# Shaping a minibinder against a Thermoproteus DUF2175 protein

The target, a DUF2175 domain-containing protein from Thermoproteus: MKKWVCYVCGKDIVEGQMFTFTNKGPVHQACLQRAIAPKLYQSATDAALFELLSLANEGIVKIKSLEELIADEEAKRLAAEFRKSLEGFAARLTNKLVERIGA

The starting minibinder, 94 residues long: MSERERERAIERLLARLRELLARSDDKRAAVGTVLYEASEVAREAMSASEAEEFLAEVYERARELAGLDDPMKFNFFFRNADGDLEIVSVSARR

Predicted complex (target, then binder):
């Protein structure tokens, strides 16, 4: 089992948990939310960006589970390509939020 | 949520605000933190309509307690039973 350690809470990021990467390291989505919450909800743009990040991470977690069920190798590869695209999008959303809020 | 439970929730949130203000001069960050925590209480216990009134009251009382003159605005997303997003916006009345 591969482990990431959340830089905010110091605990493991386990399979099935939503998380993202920042310049400071990996972080649970909920821990990032708490860390930036003082400013996050004061901007409709930032709140919406966080909702988009949540949607991407929900999709990533779901696709990982679905990949395990796909037997056809071409279909499995397609699912993995979609997941990796969402991972890239989530990373870009996270970077944008951190830049805007200064976390 | 009963009226008594609602008032107890508000009292706990304001006690939390006092703790934050004791440790920091940043009034806006403290109020922002408390409003976020209030949104979590509301998300577990209320409809979006009920949450709007609750959050507005928490904000007004938090603002008064903190002595915060500058207005703030908050934008929280709630999910309804169908999984659709509903926005609850809270701002200063004056």
């Amino acid at each position: 089992m591969k482990k990431w350690v959340c830089y905010v809470c110091g605990k493991d990021i386990v399979e099935g948990q939503m998380f993202t990467f920042t310049n400071k390291g990996p972080v649970h989505q909920a821990c990032l939310q708490r860390a930036i919450a003082p400013k996050l909800y004061q901007s409709a743009t930032d709140a919406a960006l966080f909702e988009l990040l949540s949607l991407a991470n929900e999709g990533i977690v779901k696709i990982k589970s679905l990949e395990e069920l796909i037997a056809d190798e071409e279909a499995k590869r397609l699912a993995a390509e979609f997941r990796k695209s969402l991972e890239g999008f989530a990373a870009r959303l996270t970077n944008k939020l951190v830049e805007r809020i200064g976390a | 949520m009963s009226e008594r439970e609602r008032e107890r929730a508000i009292e706990r949130l304001l006690a939390r605000l006092r703790e934050l203000l004791a440790r920091s001069d940043d009034k806006r960050a403290a109020v922002g933190t408390v409003l976020y925590e209030a949104s979590e209480v509301a998300r577990e216990a209320m409809s979006a309509s009920e949450a709007e009134e609750f959050l507005a009251e928490v904000y007004e009382r938090a603002r008064e307690l903190a002595g915060l003159d500058d207005p703030m605005k908050f934008n929280f997303f709630f999910r309804n039973a169908d999984g659709d997003l509903e926005i609850v916006s809270v701002s200063a009345r004056r």

The site is a target loop carrying Pro38, Tyr41, Gln42 and Ser43, together with the helices on either side. All structures and effects on binding here are computed, not measured. Target residues are labelled as such; all others belong to the binder.

From the binder's second helix, Tyr36 rests against target Gln33, Ala37 and Tyr41, and Arg28 hydrogen-bonds to target Gln42. In the first strand, Asn75 pairs backbone to backbone with target Tyr41, which Phe76 also touches. Phe74 and the loop residue Met72 meet target Gln42, while Phe77 covers target Ala47, Ala48 and Glu51.

Each design is compared with the parent sequence, meaning the best one so far.

## The helix and strand around target Tyr41

The design combining p.Arg18Glu, p.Gly32Thr and p.Tyr36Arg gives a predicted loss of affinity. No reliable bound arrangement emerges, so explanations are inferences from the parent sequence. Arg18, in the first helix, has no lasting target contact, but Gly32 grazes target Ala37 and Pro38. Threonine may crowd that approach, while arginine at 36 replaces a packing ring with a flexible, charged chain.

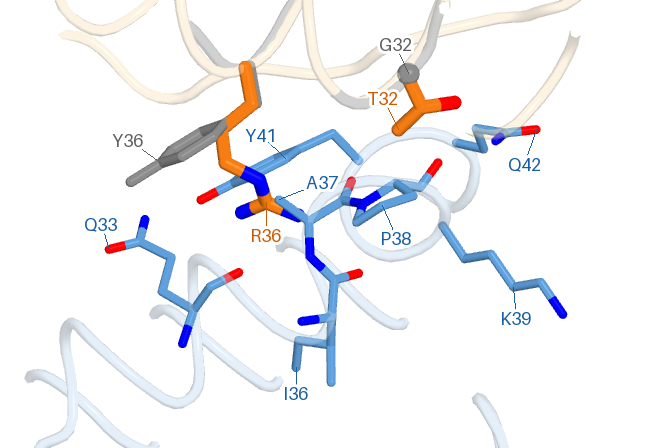
Changes p.Tyr36Arg and p.Gly32Thr on the parent pose, with old side chains gray, new ones orange, and target residues including Gln33, Ala37, Pro38 and Tyr41 blue. Only one of the repeated predictions is pictured each time, with dashes for its possible hydrogen bonds; some don't hold up in repeat predictions, and the text doesn't count them.

In silico, p.Phe74Ile, p.Asn75Ser and p.Leu85Met together should lower affinity. The complex is uncertain. Isoleucine may cover target Gln42 less well than a ring, and serine may be too short for asparagine's side-chain hydrogen bond to the backbone of target Tyr41. Leu85, in the second strand, only brushes target Glu51.

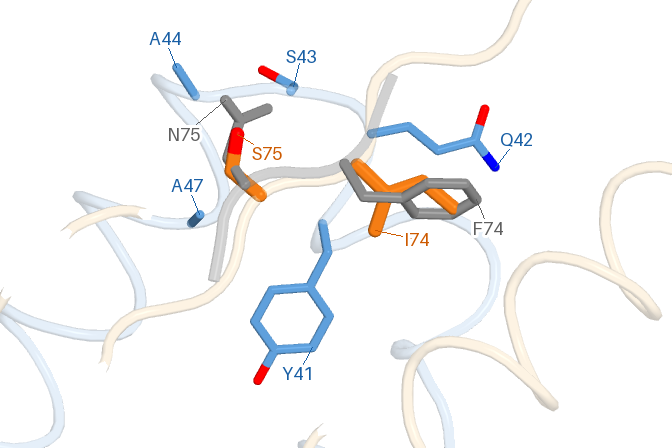
Changes p.Asn75Ser and p.Phe74Ile on the parent pose, beside target Tyr41, Gln42 and Ala44.

For p.Asn75Trp alone, the computed verdict is stabilizing for binding. Backbone pairing with target Tyr41 survives, and the indole spreads over target Gln42, Ser43 and Ala44. Broader packing apparently outweighs losing two hydrogen bonds, that of the asparagine side chain and that from Arg28 to target Gln42. Trp75 carries forward.

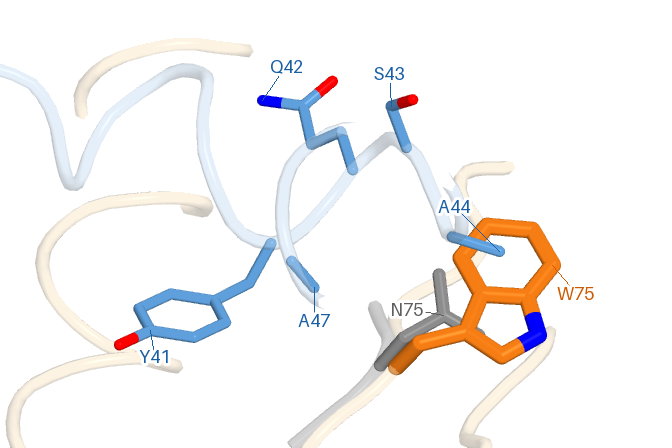
Change p.Asn75Trp beside target Tyr41, Gln42, Ser43 and Ala44.

Combining p.Ala29Val, p.Gly32Asn and p.Phe74Leu brings a large predicted loss of affinity, with no dependable placement. Ala29 and Gly32 skim the target loop at Pro38, so larger residues may push the second helix away. Leucine also removes the ring lying against target Tyr41 and Gln42.

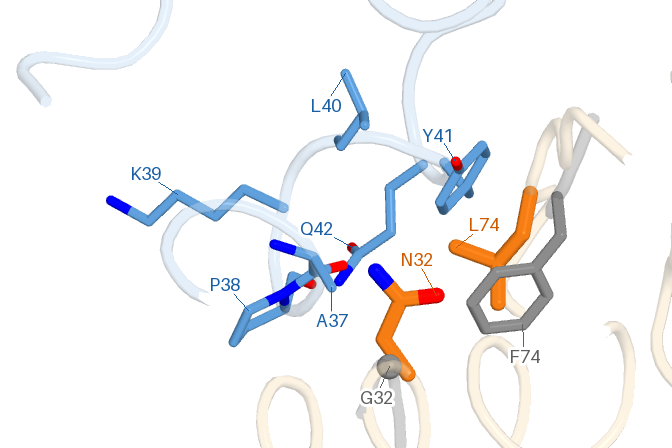
Changes p.Gly32Asn and p.Phe74Leu on the parent pose, near target Ala37, Pro38, Tyr41 and Gln42.

In silico, p.Arg6Gln, p.Trp75His and p.Ile87Leu should raise affinity. Histidine keeps the backbone bond to target Tyr41 and packing against target Ser43 and Ala44, but releases target Gln42. A smaller ring seems sufficient. Positions 6 (first helix) and 87 (second strand) make no lasting contact before or after, and the contacts do not explain the gain. All three changes enter the parent sequence.

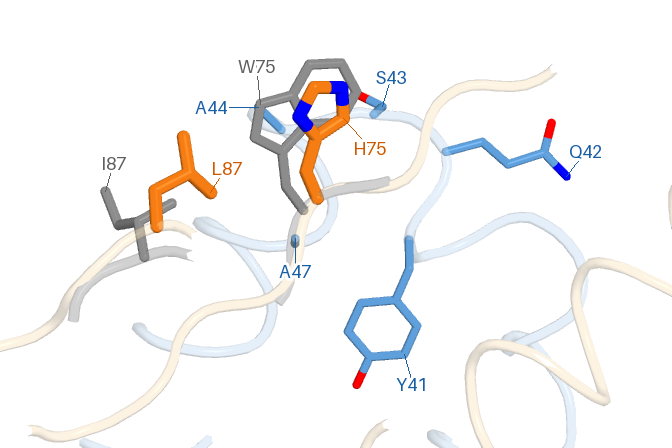
Changes p.Trp75His and p.Ile87Leu near target Tyr41, Ser43 and Ala44.

## The aromatic face and its neighbours

For p.Tyr36Phe, p.Phe74Ile and p.Phe77Leu, the modelled verdict is strongly destabilizing for binding. The binder finds no convincing position. Tyr36, here against target Gln33, Arg34, Ala37 and Tyr41, loses its hydroxyl, and the strand loses rings facing target Gln42 and the target helix around Ala48. Hydrophobicity alone seems insufficient, though no single change can be blamed.

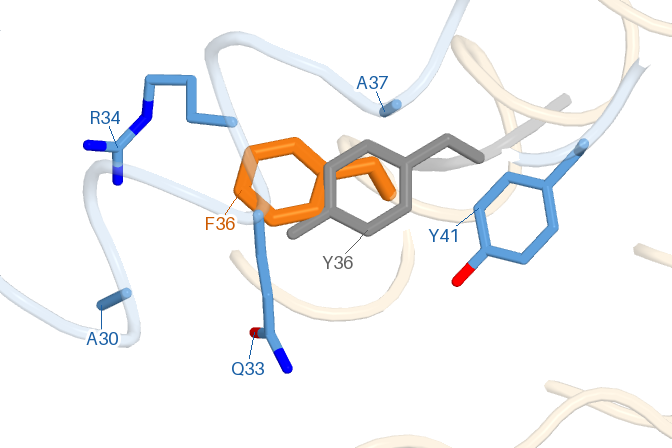
Change p.Tyr36Phe beside target Gln33, Arg34, Ala37 and Tyr41.

The design with p.Tyr36Met, p.Glu40Leu and p.Phe76Val shows a steep predicted fall in affinity, and its docking is unresolved. Glu40, in the second helix, has no persistent target partner. Tyr36 and Phe76 both touch target Tyr41, so replacing them plausibly dismantles its aromatic surroundings.

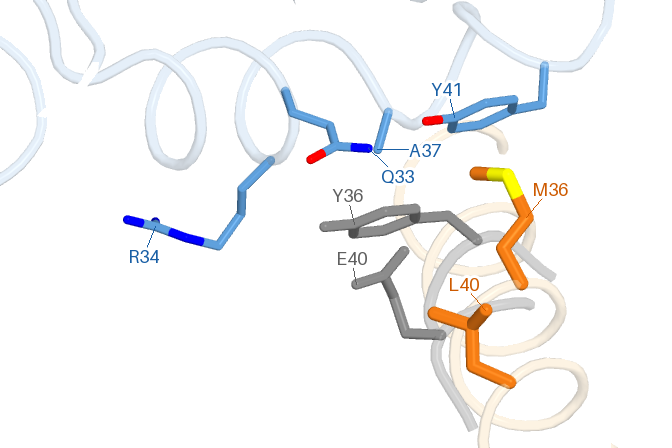
Changes p.Tyr36Met and p.Glu40Leu on the parent pose, near target Gln33, Arg34, Ala37 and Tyr41.

In silico, p.Ser39Asn with p.Phe78Met should sharply lower affinity. No trustworthy complex forms, although neither Ser39 in the second helix nor Phe78 in the first strand steadily touches the target. Direct contacts offer no explanation; altered packing within the binder is possible.

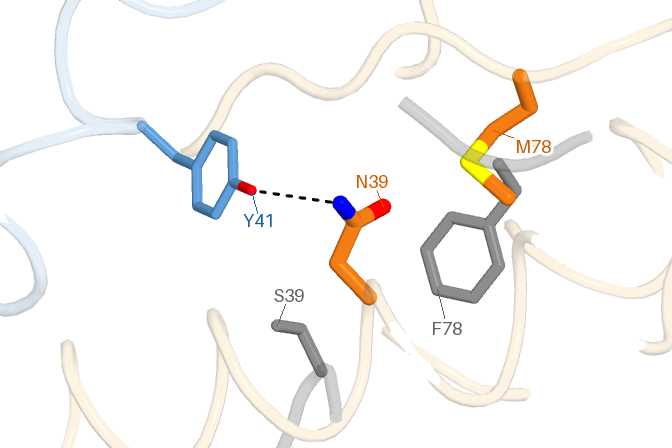
Changes p.Ser39Asn and p.Phe78Met with target Tyr41.

For p.Ala29Arg, p.Arg43Asn and p.Phe76Trp, the prediction is strongly destabilizing for binding. The bound geometry is uncertain. Arginine adds bulk beside target Pro38, and tryptophan may overfill the space against target Tyr41. Arg43, in the second helix, has no regular target contact in this parent sequence.

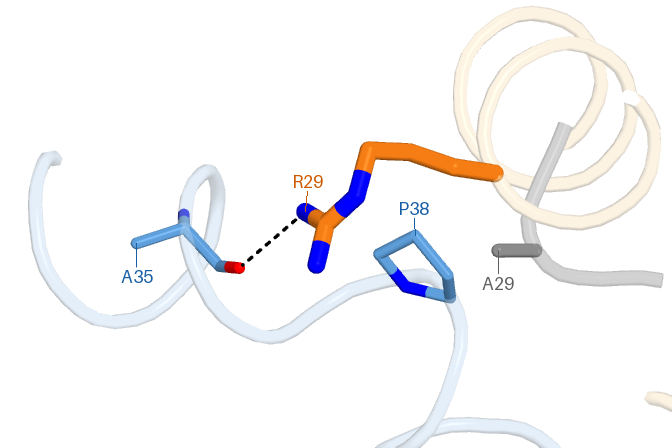
Change p.Ala29Arg near target Ala35 and Pro38.

Together, p.Arg28Lys, p.Arg43Lys and p.Phe76Met give a large predicted loss of affinity, again without a reliable complex. Both lysines preserve charge, and Arg28 only skims target Pro38 and Gln42. Suspicion therefore falls on losing the ring against target Tyr41, although that change is not isolated.

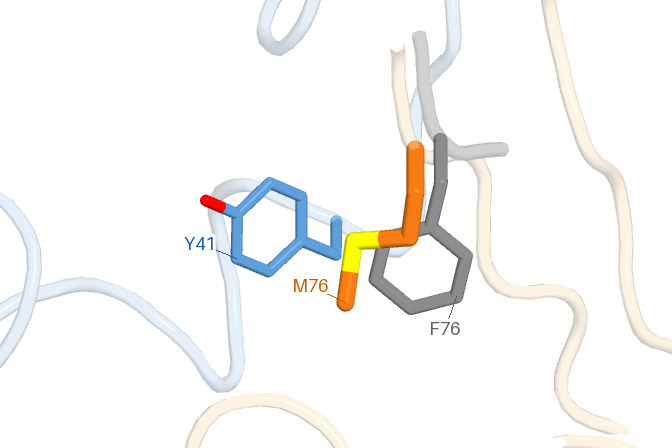
Change p.Phe76Met beside target Tyr41.

## In and around the second helix

In silico, p.Val31Ile with p.Ala56Arg should raise affinity. These positions, in the second and third helices, lack steady target contacts before and after. Isoleucine might improve internal packing and arginine might suit a helix surface, but the interface supplies no explanation. Both changes are kept.

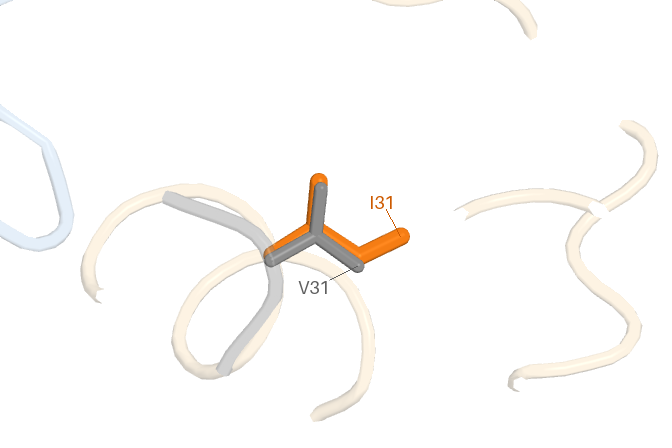
Change p.Val31Ile, with no target residue close enough to draw.

For p.Thr33Glu with p.Met72Ile, the computed verdict is strongly destabilizing for binding. Residue 33 still grazes target Pro38 and residue 72 still lies against target Gln42, so the contacts leave the loss unexplained. A charge beside proline, or a branched side chain in the binder's loop, may fit poorly.

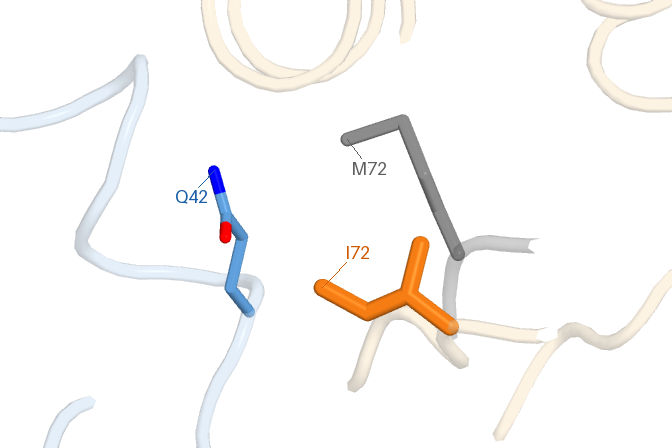
Change p.Met72Ile beside target Gln42.

Combining p.Tyr36Ile, p.Pro71Leu and p.Leu87Val produces a large predicted drop in affinity and no credible docking. Of the original residues, only Tyr36 consistently meets the target, at target Gln33, Ala37 and Tyr41. Isoleucine probably cannot span that surface, and removing Pro71 may also loosen the binder's loop.

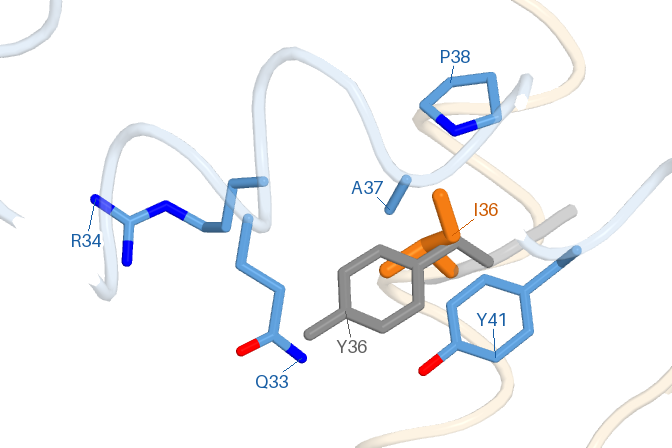
Change p.Tyr36Ile near target Gln33, Ala37 and Tyr41.

In silico, p.Leu35Met with p.Ser39Asn should lower affinity. Neither helix position holds a target contact before or after. Arg43 gains a salt bridge to target Glu51, so the contacts do not account for the loss: an attractive new interaction need not improve the whole design.

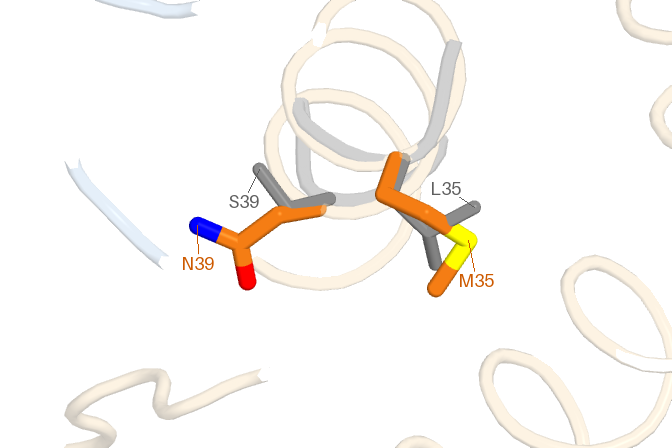
Changes p.Ser39Asn and p.Leu35Met, with no target residue close enough to draw.

For p.Leu35Met, p.Ser39Asn and p.Phe78Met together, the modelled verdict is stabilizing for binding. Asn39 now hydrogen-bonds to target Tyr41 and rests against it. The salt bridge from Arg43 to target Glu51 appears again, and Tyr36 exchanges target Gln33 for target Leu40. All three changes carry forward.

Only p.Phe78Met separates this design from the previous one, so it helps in this background despite making no steady target contact. Flexible methionine may let the helix and strand settle so that Asn39 reaches its partner. The earlier pairing of Asn39 and Met78 fares much worse without Met35, Ile31 and Arg56, so the benefit depends on context.

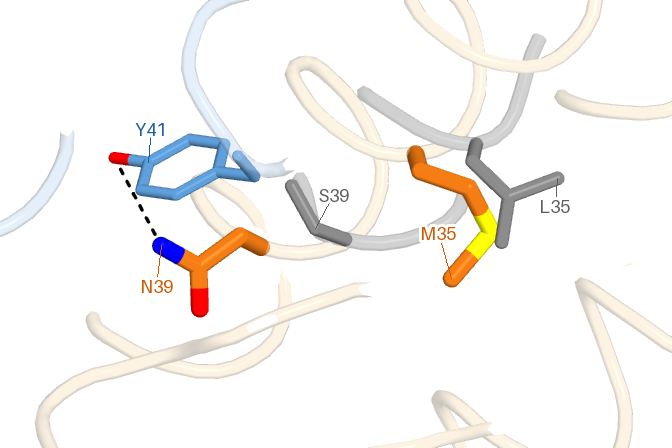
Changes p.Ser39Asn and p.Leu35Met with target Tyr41.

The single change p.Gly32His gives a large predicted loss of affinity, leaving no well-defined complex. Glycine lies lightly against target Ala37, Pro38 and Gln42, probably with no room for a ring. The threonine and asparagine designs fit this reading, although they contain other changes.

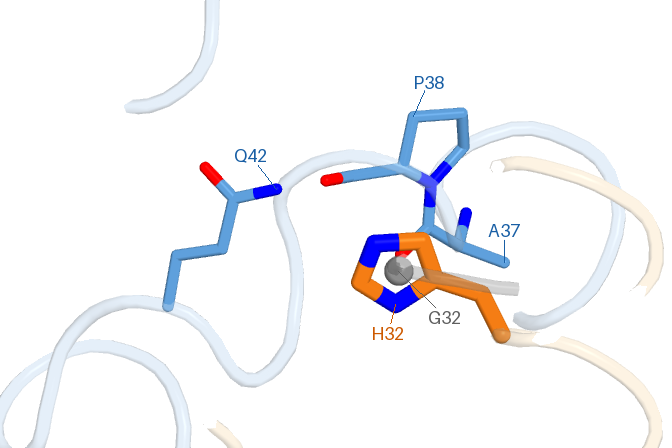
Change p.Gly32His beside target Ala37, Pro38 and Gln42.

## The strands facing target Gln42 to Glu51

In silico, p.Phe74Leu, p.His75Phe and p.Leu87Lys should lower affinity. Leu74 retains target Gln42 but loses target Tyr41. Leu87 packs against target Ala44 in the current parent sequence, whereas lysine hardly reaches it. Phe75 preserves histidine's backbone bond and packing and adds target Gln42, apparently without offsetting those losses.

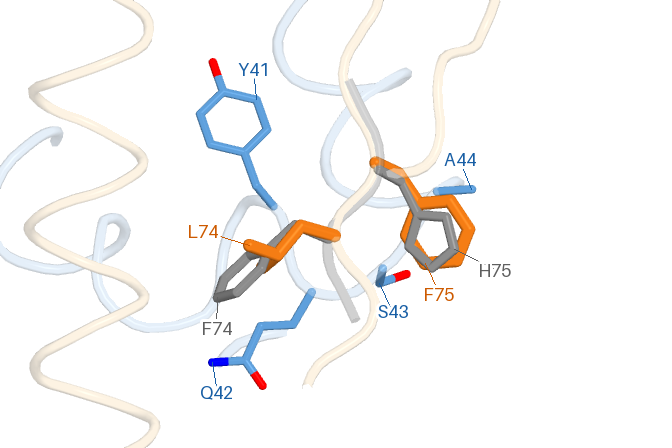
Changes p.His75Phe and p.Phe74Leu beside target Tyr41, Gln42, Ser43 and Ala44.

For p.Tyr36Thr, p.Met72His and p.His75Trp, the prediction is strongly destabilizing for binding, and the binder cannot be placed reliably. Threonine is probably too small to replace Tyr36 against target Ala37, Leu40, Tyr41 and Phe50, while histidine alters the contact with target Gln42. Trp75 works in an earlier background, making it a less likely cause.

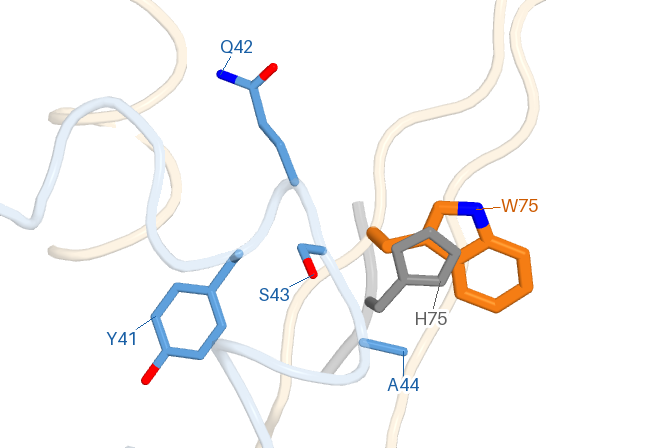
Change p.His75Trp on the parent pose, beside target Tyr41, Gln42, Ser43 and Ala44.

The design with p.Phe74Met, p.Phe77Met and p.Leu87Tyr shows a large predicted loss of affinity. Met74 keeps target Tyr41 but loses target Gln42. Met77 still meets target Ala47, Ala48 and Glu51, Tyr87 still meets target Ala44, and Tyr36 gains a hydrogen bond to target Gln33. These modest differences hardly explain so large a loss; flexible chains may cover the surface less snugly than flat rings.

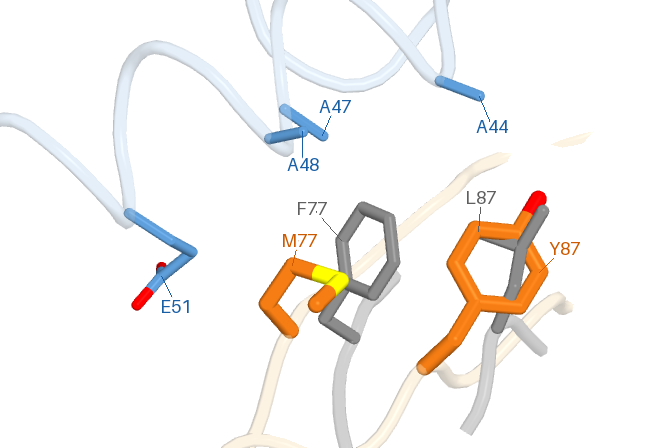
Changes p.Phe77Met and p.Leu87Tyr near target Ala44, Ala47, Ala48 and Glu51.

## The whole interface

The best design overall carries p.Arg6Gln, p.Val31Ile, p.Leu35Met, p.Ser39Asn, p.Ala56Arg, p.Asn75His, p.Phe78Met and p.Ile87Leu. Its interface is confidently modelled, and its predicted binding is far better than the starting design's.

Its sequence: MSEREQERAIERLLARLRELLARSDDKRAAIGTVMYEANEVAREAMSASEAEEFLREVYERARELAGLDDPMKFHFFMRNADGDLELVSVSARR

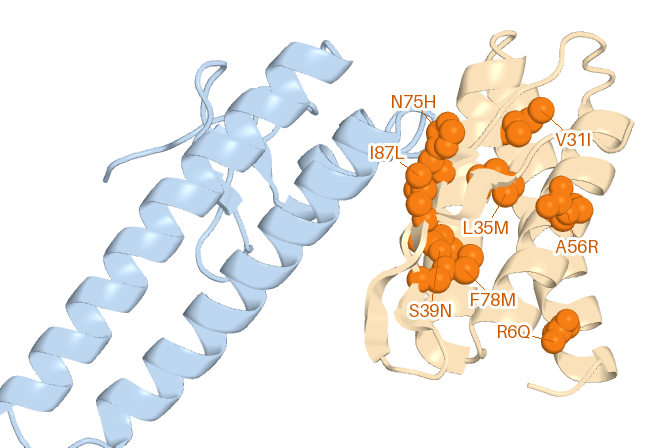
The final complex, with the target pale blue, the binder pale orange, and side chains that differ from the start as orange spheres.

The predictions favor a binder that surrounds target Tyr41 with aromatic rings at Tyr36, Phe74 and Phe76, a hydrogen-bonding amide at Asn39, and backbone pairing at position 75, where a ring such as histidine also covers target Ser43 and Ala44. Met72 and Phe74 hold target Gln42. Along the adjoining target helix, the favored arrangement has flat Phe77 over target Ala47 and Ala48, nonpolar Leu87 against target Ala44, and positively charged Arg43 beside target Glu51.

They also favor keeping Gly32, retaining Ile31 with Arg56, and introducing Asn39 together with both Met35 and Met78. They argue against adding bulk or charge near target Pro38 and against replacing the rings at 36, 74, 76 and 77, although the evidence on those rings comes entirely from designs with several changes.